A methionine on a helix of our target lies against three aromatic side chains of an antibody. The target is a TPM domain-containing protein from Bacteroidota, and the antibody is an Fv, a pair of heavy and light variable domains.

Here is the target: MAEKLFSKADRDIIIGAIRNAEKKTSGEIQVHIENHCKGDVLDRAAEVFEKLKMHKTAQRNAVLFYLAVLDHKFAILGDAGINQVVPKDFWENIKEEMLVHFKTKAYTEGLRIGIEMSGKQLQQHFPYDHEGDINELPDEISFE

And here is the starting design: VH: QVQLQESGPGLVKPSETLSLTCTVSGFSIGGYPLHWVRQAPGKGLEWLGVINPNGRASYNTPFTSRLTISVDTSKNQFSLKLSSVTAADTAVYYCARLDYDDEDHWGQGTLVTVSS VL: EIVLTQSPDFQSVTPKEKVTITCRASQSVYKFLHWYQQKPDQSPKLLIKHSKKQASGIPSRFSGSGSGTDFTLTINSLEAEDAATYYCQQSYDIPLTFGQGTKLEIK

Structure prediction before any mutation:
Amino acid sequence: MAEKLFSKADRDIIIGAIRNAEKKTSGEIQVHIENHCKGDVLDRAAEVFEKLKMHKTAQRNAVLFYLAVLDHKFAILGDAGINQVVPKDFWENIKEEMLVHFKTKAYTEGLRIGIEMSGKQLQQHFPYDHEGDINELPDEISFE
Amino acid sequence: QVQLQESGPGLVKPSETLSLTCTVSGFSIGGYPLHWVRQAPGKGLEWLGVINPNGRASYNTPFTSRLTISVDTSKNQFSLKLSSVTAADTAVYYCARLDYDDEDHWGQGTLVTVSS
Amino acid sequence: EIVLTQSPDFQSVTPKEKVTITCRASQSVYKFLHWYQQKPDQSPKLLIKHSKKQASGIPSRFSGSGSGTDFTLTINSLEAEDAATYYCQQSYDIPLTFGQGTKLEIK
């Protein structure tokens, strides 16, 4: 089970990073971790995105961090409200930095850094609105 | 074609408010963060702040008490007001869209002189 | 605030020579570092985005490298039109910051 690869301390680090990033941006961040990715990683991430109902945020502003640990595959998937605004290569530097950590099996640190970087980059396009923003997605990590 | 153009008075007296407008064309300002940057004569570039699509601005630390950036989406314009100016505020002021895609978009810049 | 320190502040160079300009960040900006060229009385012009990627229409003699805190702009075979001031700029975190600039003059 992918969950057994992440201690309570590891999960707390990742959830803390999600909460900190969501204080900077109106984007809604969720992490999904599983062992194996059947087929193409973007197709699987899109499937998970739909299963988690992430497409149902009012602003279409959800972001999924997807990791298939044993297949060494990961993806970042933003909804239409994000992808229509950000530059074409917005996620590339973030993914490259996460990969550096994943290659040494530092999965928790890779996710923490990727989420932190995403919060700072998304803040420049979608700053948090204290009056209008409602946290619509759970902060808990989704495991399969 | 994306274009940005600064406009406003070139001369402002000390202690008064410097007011500039950036008029944009080729895109809707409601979709992009928009920046003000200045450059004192003979000096480097200094980022002043950004206004985001939701109307919320973020300012460089030295300017948080004096600087207001606002947007008028109906006119496709955004503006800068810098209060209580001194000679140290003499600079060329640029508006810009900084998204680091294939190119940035900068206005031509406008010199504002603070002098008695 | 992330401070960017360029070196050198000024360099007088001969055409066709290789020029190297460095930029050091006070903390990691990963690859969110950009290079601008500015000629007198002109707006800044983006040369290099995200450390190493050329902006549209930029001659191949301009290249960038680095990640984290140490970055380099290289001009291979300098041309007379490259006389300008060069700035690094980080977009990792607000406030956005620029280096102090490097002025290149032609001998």

Nothing here is measured: the structures and the effects on binding are a prediction model's guesses, presumably sensible ones. Numbering runs sequentially along each chain, not by an antibody scheme, and binder residues are labelled heavy or light.

That methionine is the target's M117, and its aromatic partners are light Y30, F32 and Y92. Around them, light K31 and D93 form salt bridges to the target's E96 and K120, while the heavy chain reaches the target's H125 and P127. We compare each mutant with the reference, the best design so far, from which it is made.

We begin in CDR-L3 with light Y92T. The tyrosine lies against the target's M117 and K120, and its backbone hydrogen-bonds to Q121. Predicted affinity falls sharply. The model cannot place this mutant with confidence, so we have no new contacts to read, but threonine is probably too short to cover the same surface.

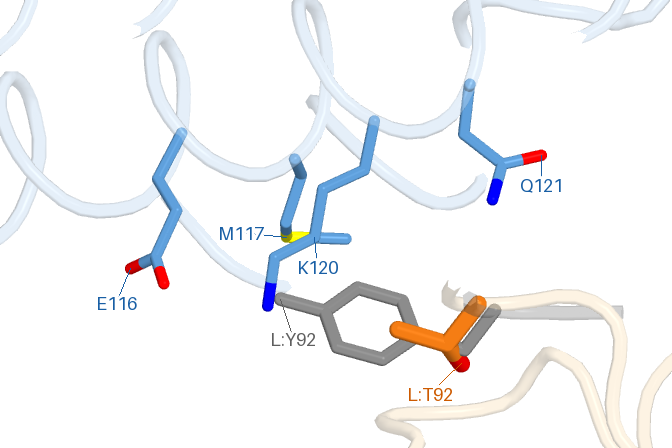
Light Y92T is shown with the old side chain in gray, the new one in orange, and the target's E116, M117, K120 and Q121 in blue. In every panel, a dashed line is a polar contact in that particular model; only those that persist from model to model count as bonds in the text.

Light Y92W puts a larger ring in place of that same tyrosine on the target's M117 and K120. This is predicted to be severely damaging, and again no reliable pose emerges. With both a smaller and a larger residue faring badly, the site seems to need something close to tyrosine's shape.

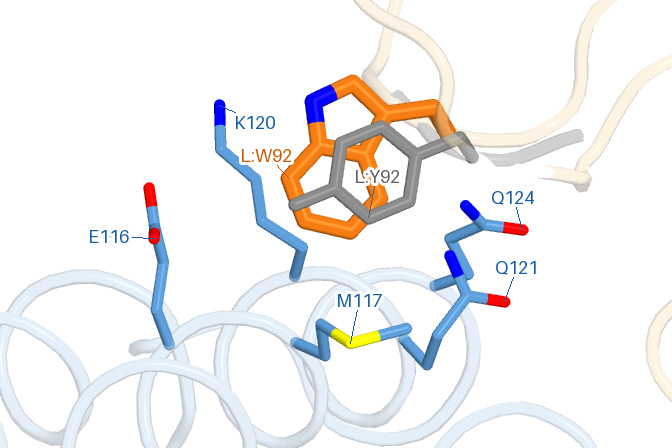
Light Y92W is shown beside the target's E116, M117, K120, Q121 and Q124.

In CDR-L1, light F32R replaces a phenylalanine that touches the target's N93, M117 and Q121. The mutation is predicted to weaken binding greatly. The docking becomes uncertain, plausibly because a flexible, charged side chain is a poor substitute for a flat, nonpolar ring next to methionine.

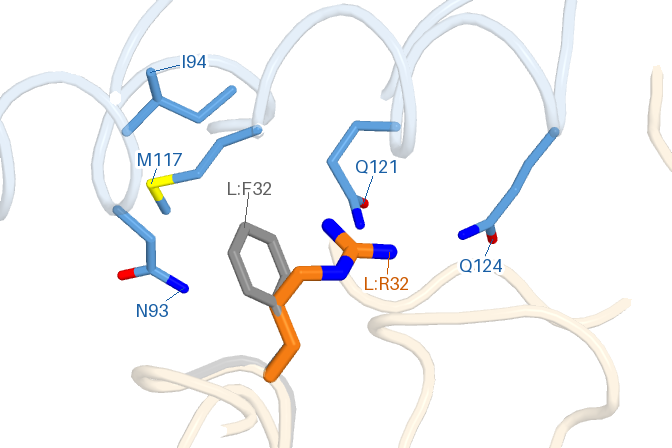
Light F32R, laid onto the reference's pose, is shown with the target's N93, I94, M117, Q121 and Q124.

Over in CDR-H1, heavy Y32R changes a tyrosine that makes no consistent contact with the target. Predicted affinity rises, and this mutant becomes the reference. The arginine hydrogen-bonds to the backbone of the target's V85. Its long reach and hydrogen-bond donors probably let it use a carbonyl that tyrosine leaves alone.

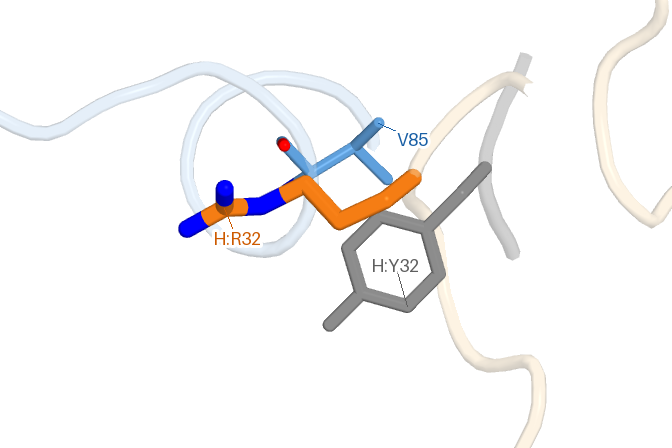
Heavy Y32R is shown next to the target's V85.

Light Y30F removes the hydroxyl from the CDR-L1 tyrosine resting on the target's E97, I113 and M117. It is predicted to be tolerated, with no real gain, so the reference keeps tyrosine. Phenylalanine touches the same residues, which suggests that the ring does the work here.

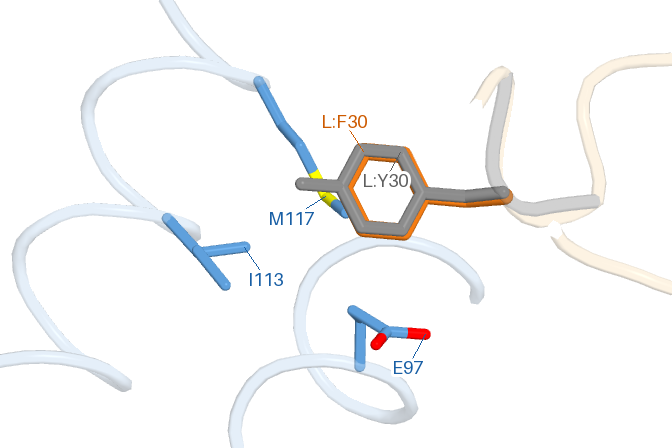
Light Y30F is shown with the target's E97, I113 and M117.

Light I94L alters a CDR-L3 isoleucine that leans on the target's Q123 and Q124. Predicted affinity holds about level, and the mutation is not kept. Leucine meets both glutamines too, so the position of the branch seems to matter little.

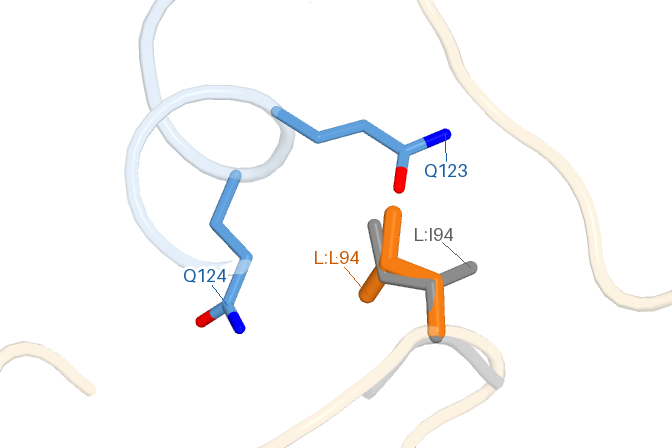
Light I94L is shown against the target's Q123 and Q124.

Now take two mutations together, heavy G31M and light Y30G. The heavy glycine, in CDR-H1, only grazes the target's V85, while the light tyrosine covers E97, I113 and M117. The pair is predicted to weaken binding drastically. The new methionine still only grazes V85, and the new glycine hardly reaches M117. Losing the ring is the likelier cause, though neither mutation is tested alone.

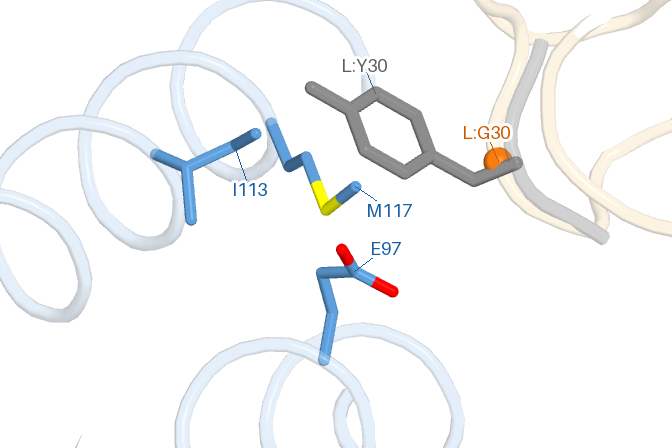
Light Y30G is shown with the target's E97, I113 and M117.

Heavy P33V replaces the CDR-H1 proline that sits against the target's H125. This is predicted to be advantageous, and it joins heavy Y32R in the reference. Valine also sits against H125, and elsewhere heavy D101 gains contact with the target's K88. The contacts say little about why; perhaps valine fits the histidine better, or frees the loop from proline's constraint.

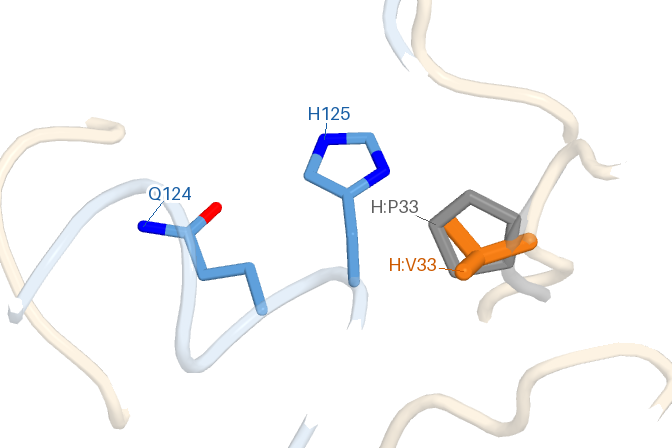
Heavy P33V is shown beside the target's Q124 and H125.

With light Y30R we return to a tyrosine that, in this reference, touches the target's E97 and M117. Predicted affinity falls. Arginine keeps both contacts and adds a salt bridge to E97, and light F32 picks up contact with M117. But the new charge also lies near the target's R112. That repulsion, along with the missing ring, may outweigh the salt bridge.

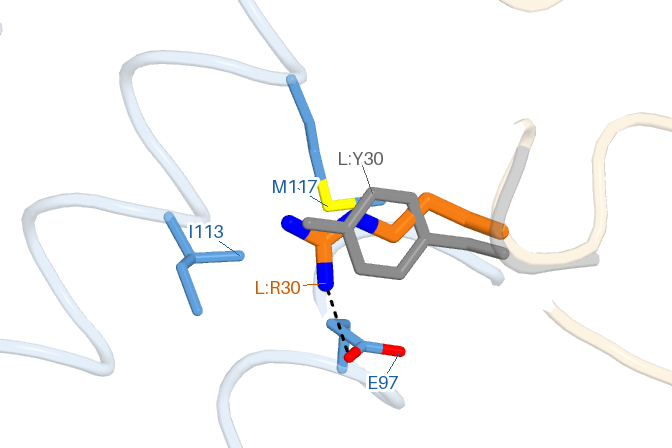
Light Y30R is shown with the target's E97, I113 and M117.

Light D93W exchanges the CDR-L3 aspartate that lies along the target's K120 and pairs with its charge. The exchange is predicted to weaken binding. Tryptophan touches the target's K24 and K120 and hydrogen-bonds to Q123. Elsewhere, light Y92 gains a backbone hydrogen bond to the target's Q124, and light H50 loses its packing against the target's N93. The added contacts apparently do not repay the loss of the salt bridge.

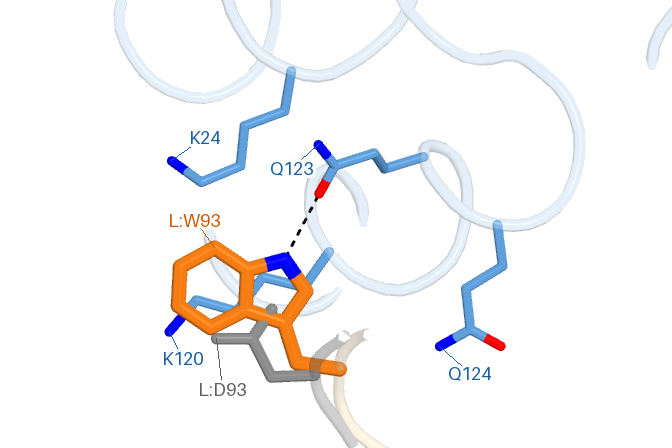
Light D93W is shown among the target's K24, K120, Q123 and Q124.

In CDR-H2, heavy R56M changes an arginine that rests on the target's P127 and D129, hydrogen-bonds to the P127 backbone, and forms salt bridges with D129 and D133. Predicted affinity barely moves, and the reference stands. Methionine keeps the packing on P127 and D129 without the polar bonds. Perhaps those bonds earn little more than it costs to pull the charged groups out of water.

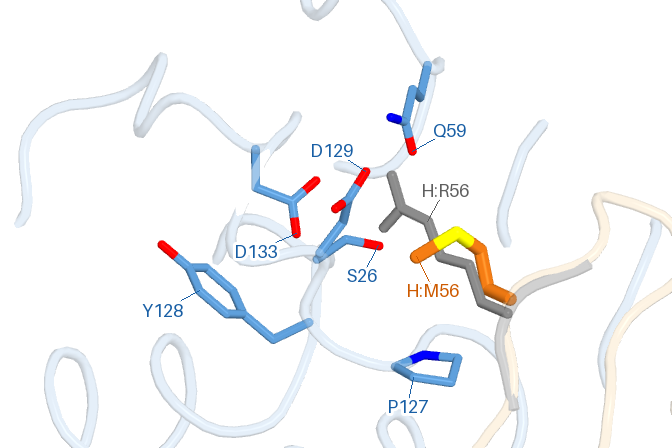
Heavy R56M is shown with target residues including P127, Y128, D129 and D133.

Heavy R56L puts a branched side chain in place of that same arginine, with its links to the target's P127, D129 and D133. This is predicted to be tolerated without benefit, so arginine stays. Leucine also rests on P127 and D129, while heavy D101 loses contact with the target's K88. Packing, which all three side chains supply, seems to be enough here.

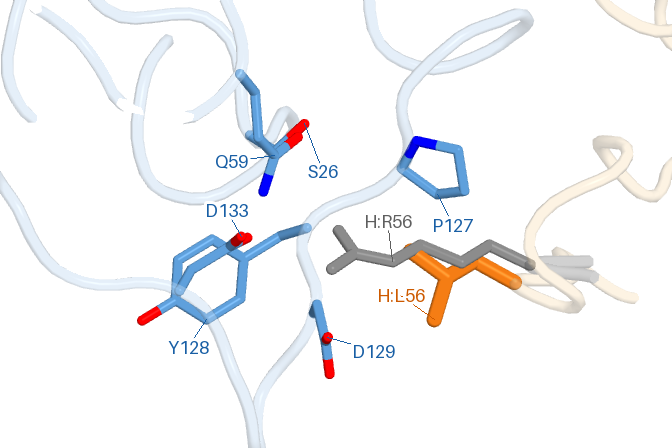
Heavy R56L is shown with target residues including P127, Y128, D129 and D133.

The next mutant combines heavy G31F with heavy D99Y. The glycine just brushes the target's V85, and the aspartate, in CDR-H3, just brushes P87. Together the mutations are predicted to strengthen binding, and both enter the reference.

Yet the phenylalanine only skims the target's Q84 and V85, and the tyrosine only skims P87 and D89. More happens around them. Heavy R32 gains a hydrogen bond to the backbone of the target's Q84, and heavy Y100 settles onto the target's V86 and P87. Meanwhile, heavy D101 leaves the target's P87 and K88, and light H50 loses a hydrogen bond to the target's N93. The benefit may come from rearranged loops, or from less negative charge near the target's D89, but we cannot credit either mutation alone.

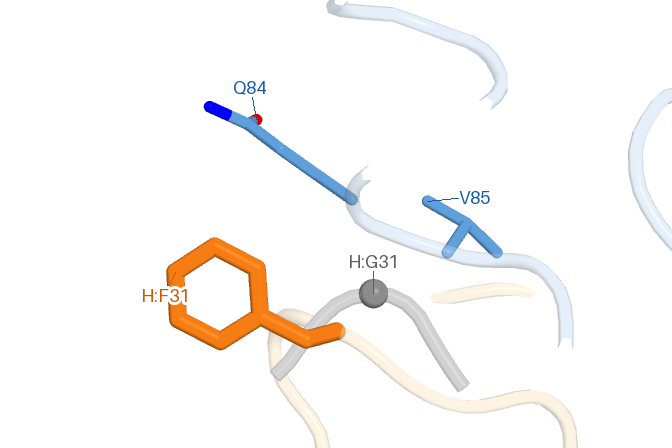
Heavy G31F is shown near the target's Q84 and V85.

Light D93E lengthens, by one carbon, the acid paired with the target's K120. Predicted affinity is essentially unchanged, and aspartate remains. Glutamate preserves both the packing and the salt bridge. Set beside the tryptophan mutant, this suggests that charge matters here more than exact length.

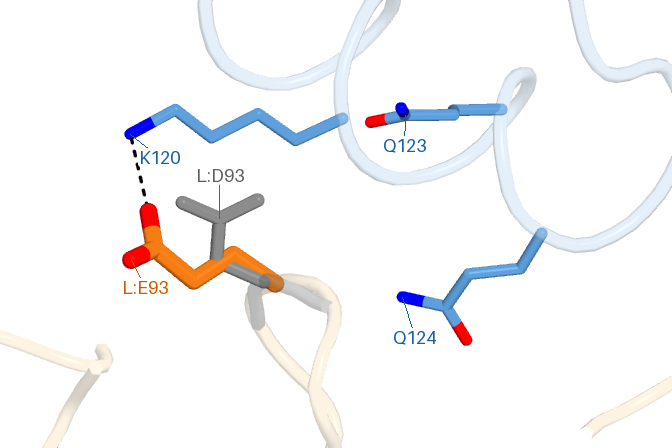
Light D93E is shown with the target's K120, Q123 and Q124.

Heavy V33P puts proline back where valine now meets the target's H125. The reversal is predicted to be damaging, so valine stays. Proline still touches H125, but its neighbours shift. Heavy N52 gains contact with the target's P127, and heavy Y99 gains hydrogen bonds to the target's backbone at V85 and V86. Against that, heavy R32 and N52 lose their bonds to the target's backbone at Q84 and H125, and heavy R56 no longer rests on P127. Valine is thus favored in two backgrounds, possibly for how it positions the surrounding loops.

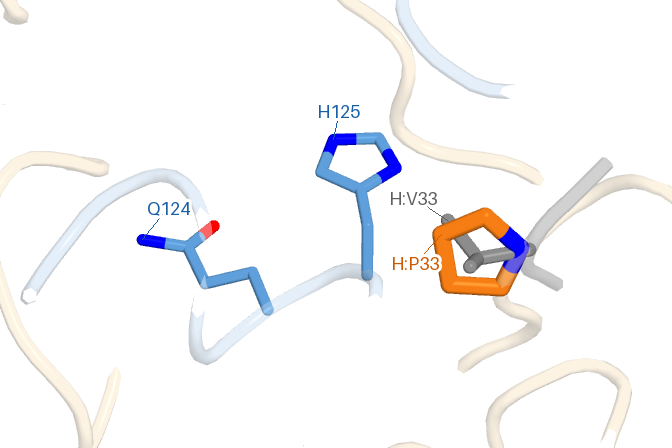
Heavy V33P is shown beside the target's Q124 and H125.

Light K31N and light I94N come as a pair. The CDR-L1 lysine lies against the target's E96, forms a salt bridge with it, and hydrogen-bonds through its backbone to N93. The isoleucine leans on the target's Q123 and Q124. Predicted affinity falls, and neither mutation is kept. Both asparagines scarcely reach those partners. Light H50 gains a hydrogen bond to the target's N93, but light F32 comes off the target's M117 and light Y92 loses its backbone bond to Q124. The lost salt bridge and the lost packing could each contribute, and this mutant cannot separate them.

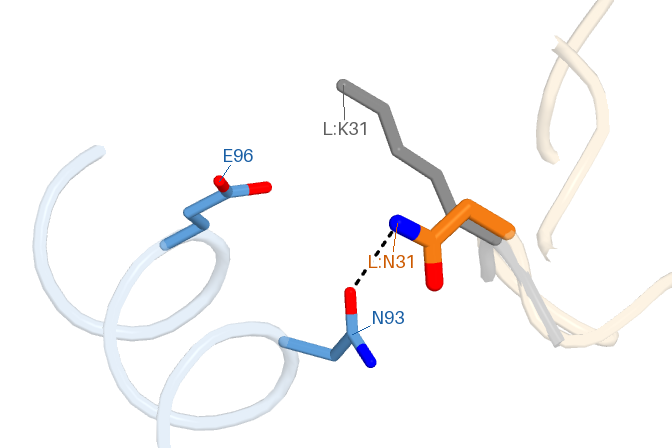
Light K31N is shown with the target's N93 and E96.

The best design of the series therefore carries heavy G31F, Y32R, P33V and D99Y, with the light chain unchanged. Its predicted affinity is far above that of the start, and its interface is modelled with confidence.

Here is its sequence: VH: QVQLQESGPGLVKPSETLSLTCTVSGFSIGFRVLHWVRQAPGKGLEWLGVINPNGRASYNTPFTSRLTISVDTSKNQFSLKLSSVTAADTAVYYCARLYYDDEDHWGQGTLVTVSS VL: EIVLTQSPDFQSVTPKEKVTITCRASQSVYKFLHWYQQKPDQSPKLLIKHSKKQASGIPSRFSGSGSGTDFTLTINSLEAEDAATYYCQQSYDIPLTFGQGTKLEIK

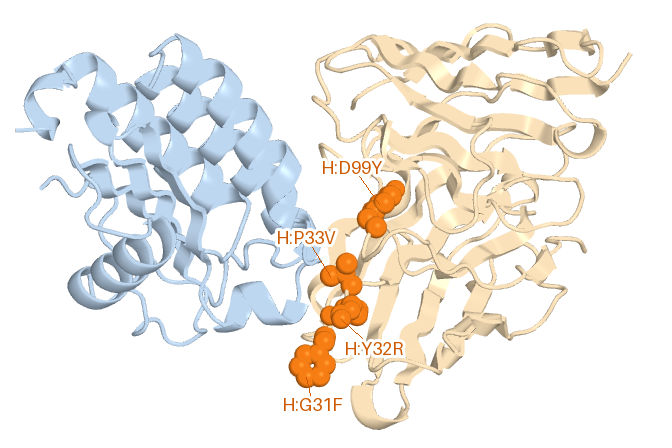
The whole final complex is shown with the target in pale blue, the binder in pale orange, and the side chains that differ from the start as orange spheres.

So what does this target want from a binder? The predictions favor an aromatic cluster around its M117: tyrosine at light 92, phenylalanine at light 32, and either of the two at light 30. Beside that cluster, the backbones of light S91 and Y92 hydrogen-bond to the target's Q121 and Q124. The predictions also favor an acid at light 93, facing the target's K120. Lysine at light 31 and isoleucine or leucine at light 94 look worth keeping, although the case against asparagine comes from changing both at once.

On the heavy chain, the predictions favor arginine at 32 to reach the target's backbone near Q84 and V85, and valine at 33 against the target's H125. They favor phenylalanine at heavy 31 and tyrosine at heavy 99 as a pair, with heavy Y100 lying across the target's V85, V86 and P87. Heavy 56 accepts arginine, methionine or leucine about equally.

They argue against resizing light Y92, replacing the rings at light 30 or 32 with arginine, trading the acid at light 93 for bulk, and putting proline at heavy 33. On this surface, an added contact is not predicted to help when it costs one of those rings or the charge opposite the target's K120.